Client: The target is a bacterial HicA family toxin from a type II toxin-antitoxin system: MKSYSSREVIKALQADGWYQVNVVGSHHQFKHPTKKGRVTVKHPDKDIPRKTLDSIERQSGLRFR

The starting antibody Fv, numbered sequentially along each chain, is: VH: EVQLVESGGGVVQPGGSLRLSCAASGFTDKFYRMSWIRQAPGKGLEWVSGINIFNGNTYYRDSVKGRFTISRDNSRKTLYLQMNSLRAEDTAVYYCARMDYGILVPGGFDYWGQGTTVTVSS VL: DIVMTQTPLSLPVTPGEPASISCRSNQDLSADGYNIFLEWYLQKPGQSPRLLIYKASNLYSGVPDRFSGSGAGTDFTLRISRVEAEDVGVYYCMQSFQQPRTFGQGTKVDIK

This is the structural model for those sequences.
């Protein structure tokens, strides 16, 4: 199973049109011009746990395989 | 060393087709967009189409929707633009360009090819 | 589509003097105030465009520090503190907030 860093996840989000709107502590929040809701990513994080990545997938609609 | 090299330009009659290619090398990840950007003779820059390399989602300016198709090969090293039903106003130099994304390096076309010329004339 | 308007369209310059180019969008490019989705490019004669400024004010790697960018919302400015002969070419602003990406008309900078 491939792991992803927060840097990779944030780049993938931004390439899909998500943009940062807030940072609280180490938690970066993203919105999308046409998608509802927010996505939160802890950064830096070299190896995001699978359950966290699953939550990001649900929030964003992206798939990290 | 990132390099982008376009090919496939030429002279074609209205209604004809061309397929442009962009060979990309030196990339270290897949979290970026590629785009085709054109410049008609004596005119400014015009974004034509883009593709998210990570997920394959495609985007087009309205004037080329249904006529142009952007795609990539399985290796993500070659970008294509299939241009059908070409018109005189599609005459331009066509560039491929990369838009990389990251917290410290936000969007912007940071690498461009040298361009390939498409001429649509009768 | 977001419309980007540059002024002036032609800018004759004298080397050693400052220069500035204005770019205006018909839509706020600052979103929630954290990101500014505005870039500047230079296309020198016979060359491909190259990135100068990203996020309205950040200097791209290898670009001389005589270039600077400012602005937020809908109004943006590119400044050259002291123009050099090598700065001749066409300058473009571009919005990167939404699809389609759109450029200004270009500002041709020439030596007087």
């Amino acid at each position: 199973m491939k792991s992803y860093s927060s840097r990779e996840v944030i780049k993938a989000l931004q390439a899909d049109g998500w943009y940062q709107v807030n940072v609280v502590g180490s938690h970066h929040q993203f919105k999308h011009p046409t998608k509802k809701g927010r996505v939160t990513v802890k950064h830096p994080d070299k190896d995001i746990p699978r359950k966290t990545l699953d939550s990001i997938e649900r929030q964003s609609g992206l798939r990290f395989r | 060393e990132v390099q982008l090299v376009e090919s496939g330009g030429g002279v074609v009659q209205p209604g004809g087709s061309l397929r442009l290619s962009c060979a990309a090398s030196g990339f270290t990840d897949k979290f970026y967009r590629m785009s085709w950007i054109r410049q008609a003779p004596g005119k400014g820059l015009e974004w034509v189409s883009g593709i998210n390399i990570f997920n394959g989602n495609t985007y087009y300016r309205d004037s080329v929707k249904g006529r142009f198709t952007i795609s990539r090969d399985n290796s993500r090293k070659t970008l294509y633009l299939q241009m059908n039903s070409l018109r005189a106003e599609d005459t331009a130099v066509y560039y491929c360009a990369r838009m990389d994304y990251g917290i410290l390096v936000p969007g912007g076309f940071d690498y461009w090819g040298q361009g390939t010329t498409v001429t649509v004339s009768s | 589509d977001i419309v980007m308007t540059q002024t002036p369209l032609s800018l004759p310059v004298t080397p050693g003097e400052p220069a500035s180019i204005s770019c205006r969008s018909n839509q706020d490019l600052s979103a929630d105030g954290y990101n500014i989705f505005l870039e500047w490019y230079l296309q020198k004669p016979g060359q491909s465009p190259r990135l100068l400024i990203y996020k309205a004010s950040n200097l791209y790697s290898g670009v001389p520090d005589r270039f600077s960018g400012s602005g937020a919302g809908t109004d943006f400015t590119l400044r050259i503190s002291r123009v050099e002969a090598e700065d001749v070419g066409v300058y473009y602003c571009m919005q990167s907030f939404q699809q389609p990406r759109t450029f200004g008309q270009g500002t041709k900078v020439d030596i007087k």

Consultant: Every structure and binding outcome here is predicted by computation, and none is measured.

Client: I'm deciding whether to order VH tyrosine 101 to serine. Does it bind better or worse than the starting baseline?

Consultant: Worse; predicted binding drops. Tyr101, in CDR-H3, rests against Gln14 and Ala15 on the target's helix. Serine probably covers too little of that surface, and the variant has no reliable pose.

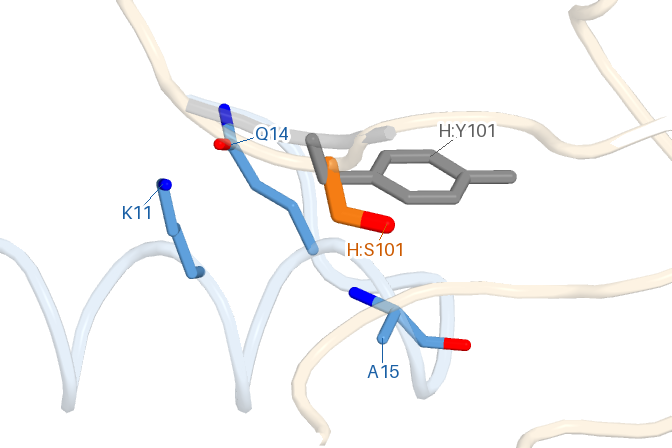
VH tyrosine 101 to serine near target Lys11, Gln14 and Ala15, with the old side chain gray, the new orange and the target blue. Here and below, any dashes link polar atoms that lie close in one sampled model; a bond that most other predictions lack is treated as absent in the text.

Client: Does VH phenylalanine 31 to leucine, with VL tyrosine 34 to phenylalanine, retain less affinity?

Consultant: Yes, it is predicted to retain less. In CDR-H1, Phe31 nestles against target Tyr4, Glu8, Lys11 and Ala12, while Tyr34 in CDR-L1 lies along target Gln20, Val21 and Asn22. One replacement removes a ring and the other a hydroxyl. The new pose is uncertain, and I can't separate their effects.

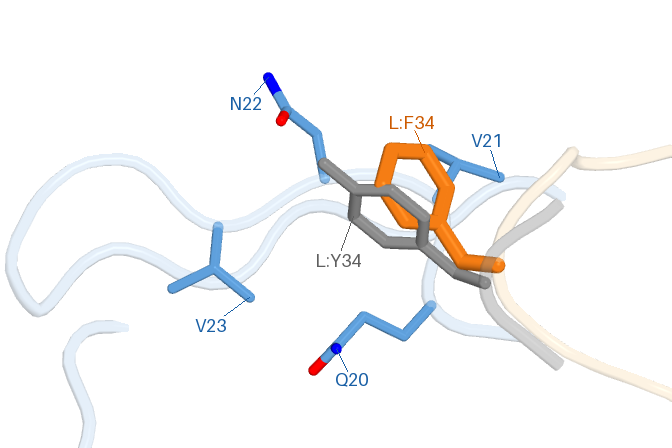
VL tyrosine 34 to phenylalanine, overlaid on the baseline pose near target Gln20, Val21 and Asn22.

Client: Evaluate VH tyrosine 101 to aspartate.

Consultant: It probably underperforms the baseline, and no dependable pose emerges. A short, charged side chain seems a poor substitute for a ring against target Gln14 and Ala15, even with the target's positive Lys11 nearby.

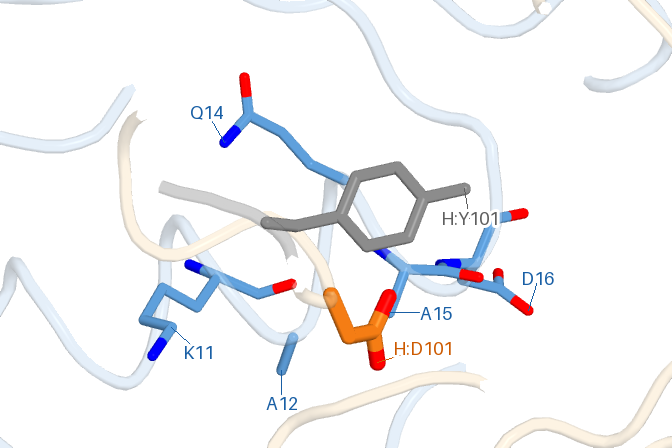
VH tyrosine 101 to aspartate, overlaid on the baseline pose near target Lys11, Gln14 and Ala15.

Client: Does VH isoleucine 103 to serine, with VL phenylalanine 97 to proline, bind more tightly?

Consultant: No; modelled binding is weaker. Ile103 in CDR-H3 meets target Ile10 and His43, and Phe97 in CDR-L3 leans on target Tyr19. Both replacements shed hydrophobic surface, and proline also constrains the backbone. Either could explain the decline, and the variant's placement is unclear.

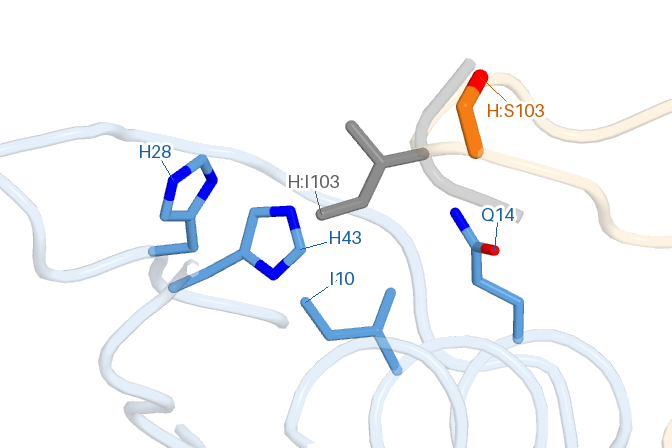
VH isoleucine 103 to serine near target Ile10, Gln14, His28 and His43.

Client: What would you anticipate from VH arginine 33 to isoleucine?

Consultant: A decline in predicted binding. Arg33, in CDR-H1, donates a hydrogen bond to the backbone of target Ala15. Isoleucine's side chain can't, but without a trustworthy pose I can't establish that as the cause.

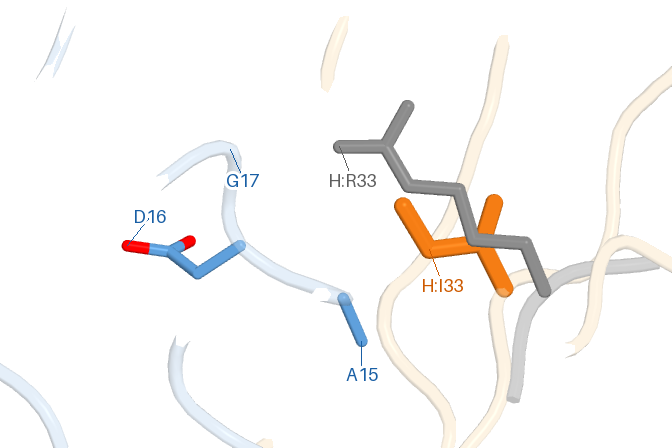
VH arginine 33 to isoleucine near target Ala15, Asp16 and Gly17.

Client: Is VH phenylalanine 31 to alanine better or worse for binding?

Consultant: Worse, by prediction, with no settled pose. A methyl group can hardly span target Tyr4, Glu8, Lys11 and Ala12 as the ring does. This replacement comes alone, so it shows that Phe31 matters in the model.

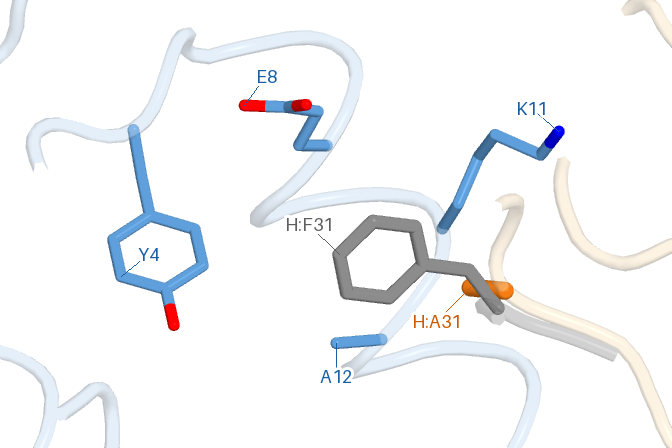
VH phenylalanine 31 to alanine, overlaid on the baseline pose near target Tyr4, Glu8, Lys11 and Ala12.

Client: Does VH leucine 104 to glycine retain less affinity?

Consultant: No, it is predicted to hold far more, and it becomes the baseline. Neither residue keeps steady contact with the target, but nearby VH Tyr101 now also presses against target Lys11. I infer an indirect effect: less bulk or more backbone freedom may let CDR-H3 seat itself better.

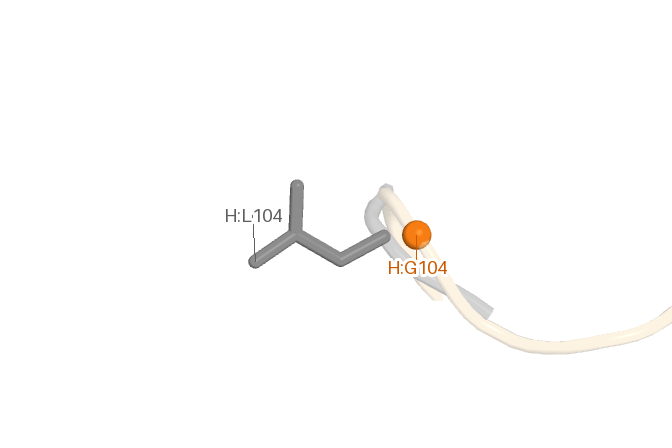
VH leucine 104 to glycine, with no target residue close enough to draw.

Client: Evaluate VH glycine 102 to tryptophan, with VL tyrosine 34 to serine.

Consultant: It probably underperforms the Gly104 baseline by a wide margin, and its pose is unresolved. Gly102's backbone hydrogen-bonds to target Gln14, a close approach that tryptophan could crowd. Serine, meanwhile, removes the ring lying along target Gln20 to Asn22. Either or both may be responsible.

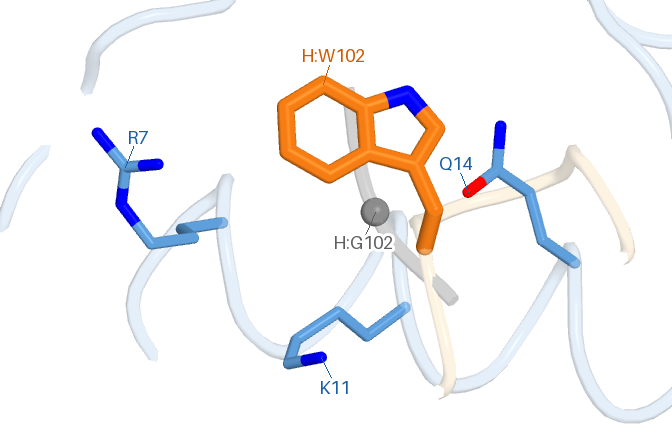
VH glycine 102 to tryptophan, overlaid on the baseline pose near target Arg7, Lys11 and Gln14.

Client: Does VH asparagine 52 to tyrosine, with VH isoleucine 103 to glutamate, bind more tightly?

Consultant: No; computed binding is weaker. Asn52, in CDR-H2, hydrogen-bonds to the backbone of target Ala15. Tyrosine bonds to Ala12's backbone instead and touches Ala12, Ala15 and Asp16. Glu103, however, loses isoleucine's contacts with target Ile10 and His43. That loss may outweigh the new contacts, though the pairing leaves tyrosine's own effect unknown.

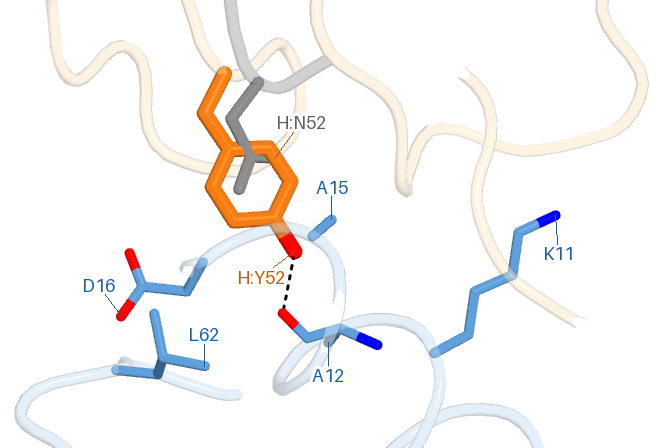
VH asparagine 52 to tyrosine near target Ala12, Ala15 and Asp16.

Client: What would you expect from VH tyrosine 101 to phenylalanine?

Consultant: A predicted improvement, so Phe101 joins Gly104 in the baseline. It keeps the backbone hydrogen bond to target Lys11 and the packing on Gln14 and Ala15, though packing on Lys11 recedes. No new contact explains the gain. Given the serine and aspartate results, this spot may prefer a nonpolar ring, with the hydroxyl only adding a cost on burial.

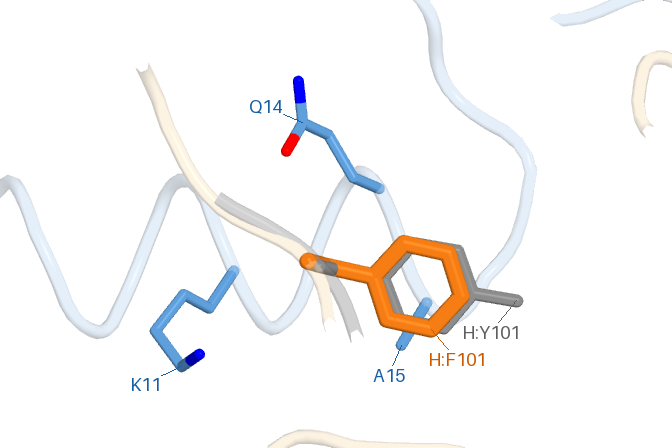
VH tyrosine 101 to phenylalanine near target Lys11, Gln14 and Ala15.

Client: If I order VH phenylalanine 31 to glycine, with VH phenylalanine 54 to leucine, is binding better or worse?

Consultant: Much worse; predicted binding drops steeply, leaving no credible pose. Phe31 covers target Tyr4, Glu8, Lys11 and Ala12, and Phe54 in CDR-H2 sits against Ala12 and Phe64. Both rings around Ala12 go at once. The earlier alanine result makes position 31 a suspect, but leucine may contribute.

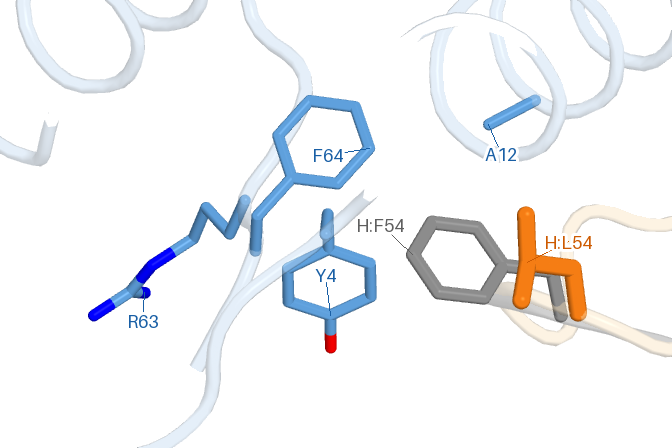
VH phenylalanine 54 to leucine, overlaid on the baseline pose near target Tyr4, Ala12 and Phe64.

Client: Does VH asparagine 52 to threonine retain less affinity?

Consultant: Yes, it retains less in the model. Asparagine both touches target Ala15 and hydrogen-bonds to its backbone, whereas threonine only grazes it. Threonine is polar too, but its hydroxyl probably can't reach as far as the amide.

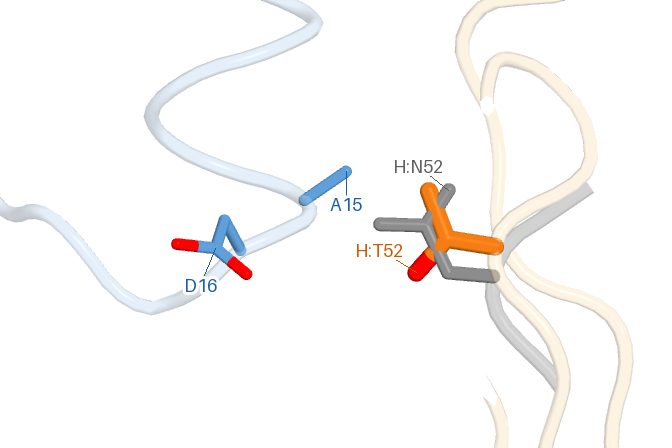
VH asparagine 52 to threonine near target Ala15 and Asp16.

Client: Evaluate VH phenylalanine 31 to aspartate.

Consultant: It probably falls far short of the baseline, with no convincing pose. Aspartate gives up the ring's packing on target Tyr4, Glu8, Lys11 and Ala12, and would bring a negative charge near Glu8. Every replacement so far at this position fits a need for a broad hydrophobic face.

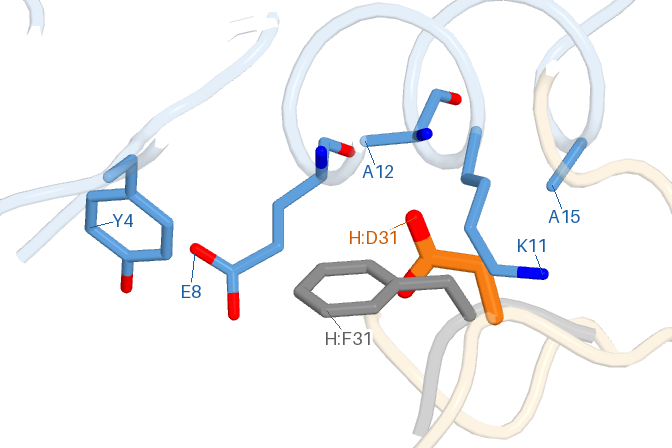
VH phenylalanine 31 to aspartate, overlaid on the baseline pose near target Tyr4, Glu8, Lys11 and Ala12.

Client: Does VH phenylalanine 101 to histidine bind more tightly?

Consultant: No; predicted binding is much weaker. Histidine keeps the backbone hydrogen bond to target Lys11 and packs against Lys11, Gln14 and Ala15, so the contacts don't explain the drop. Its smaller, more polar ring may be costly to bury, which fits phenylalanine's advantage over tyrosine.

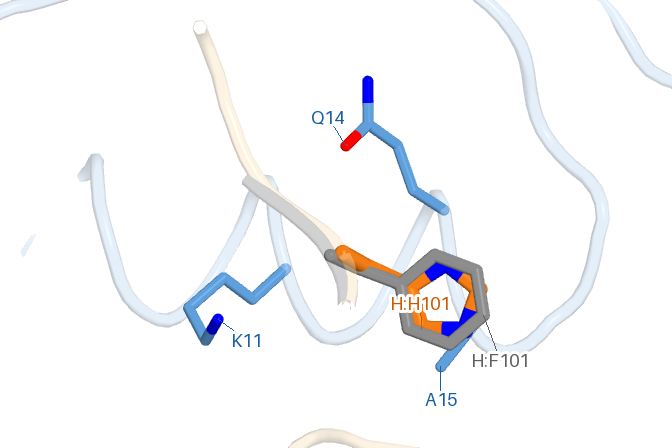
VH phenylalanine 101 to histidine near target Lys11, Gln14 and Ala15.

Client: What would you anticipate from VH aspartate 29 to glutamate, with VH phenylalanine 54 to leucine?

Consultant: A large predicted decline, with the pose left in doubt. Asp29, in CDR-H1, forms salt bridges with target Arg7 and Lys11; glutamate keeps the charge but changes its reach. Leucine removes the ring against target Ala12 and Phe64. Both variants carrying Leu54 fare very poorly, which is suggestive, but neither isolates it.

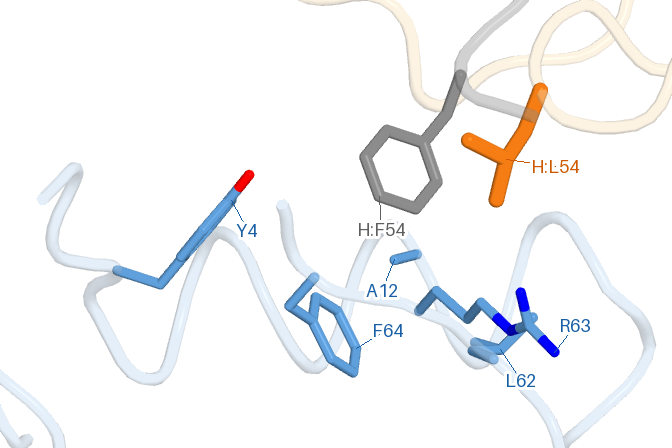
VH phenylalanine 54 to leucine near target Tyr4, Ala12, Leu62 and Phe64.

Client: Does VH arginine 33 to valine, with VL glycine 33 to proline, bind better or worse?

Consultant: Better; predicted binding improves, and both replacements enter the baseline. Valine gives up arginine's hydrogen bond and only brushes target Ala15. VL position 33, in CDR-L1, has no steady target contact before or after. VL Tyr34 also loses its packing on target Val21, and VL Phe97 on target Tyr19, so the contacts don't account for the gain. Proline might stiffen the loop usefully, but neither replacement is isolated. Isoleucine at VH 33 fares worse on the starting design, so I wouldn't conclude that this position prefers a hydrophobic residue.

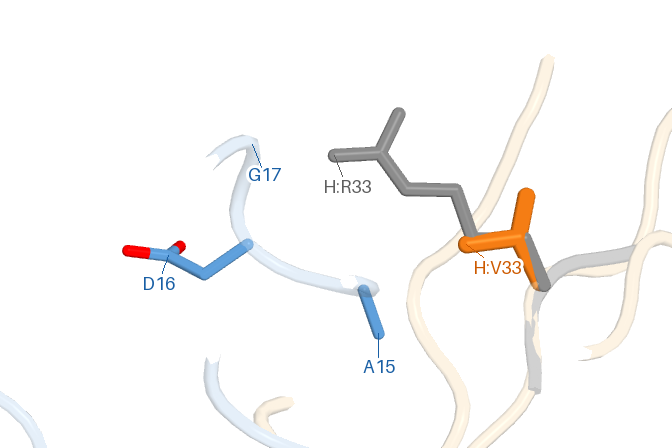
VH arginine 33 to valine near target Ala15, Asp16 and Gly17.

Client: Which design is best overall?

Consultant: The one carrying VH Val33, Phe101 and Gly104 with VL Pro33. It is predicted to bind far better than the start, with moderate confidence in its interface: VH: EVQLVESGGGVVQPGGSLRLSCAASGFTDKFYVMSWIRQAPGKGLEWVSGINIFNGNTYYRDSVKGRFTISRDNSRKTLYLQMNSLRAEDTAVYYCARMDFGIGVPGGFDYWGQGTTVTVSS VL: DIVMTQTPLSLPVTPGEPASISCRSNQDLSADPYNIFLEWYLQKPGQSPRLLIYKASNLYSGVPDRFSGSGAGTDFTLRISRVEAEDVGVYYCMQSFQQPRTFGQGTKVDIK

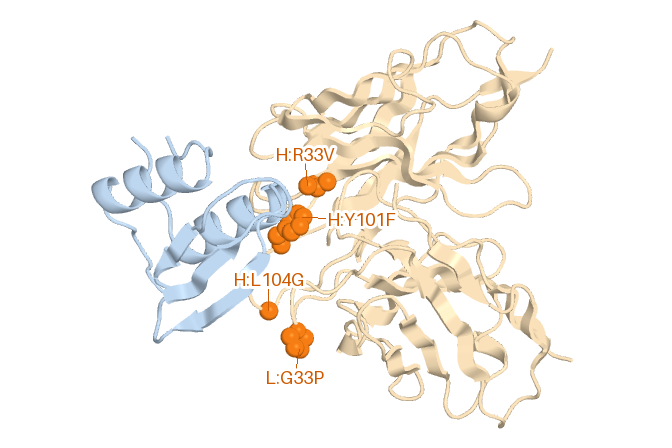
The final complex, with the target pale blue, the binder pale orange and side chains that differ from the start as orange spheres.

Client: What does this target want from a binder?

Consultant: The predictions favor hydrophobic rings against its helix from Glu8 to Ala15. The best evidence is for phenylalanine at VH 31 and VH 101. Paired replacements also suggest keeping VH Phe54 against target Ala12 and Phe64, and VH Ile103 against target Ile10 and His43.

Around that packing, VH Asp29 and Asp100 form salt bridges with target Lys11, and the backbones of VH Phe101 and Gly102 hydrogen-bond to target Lys11 and Gln14. Glycine is favored over leucine at VH 104, and asparagine over threonine at VH 52. On the target's strand, VL Ala31 and Phe37 cover Tyr19 and VL Asn35 bonds to Gln20's backbone, though no round tests these.

The predictions argue against small, charged or strongly polar side chains at VH 31 and 101 and, less certainly, against bulk at VH 102 or losing the ring at VH 54.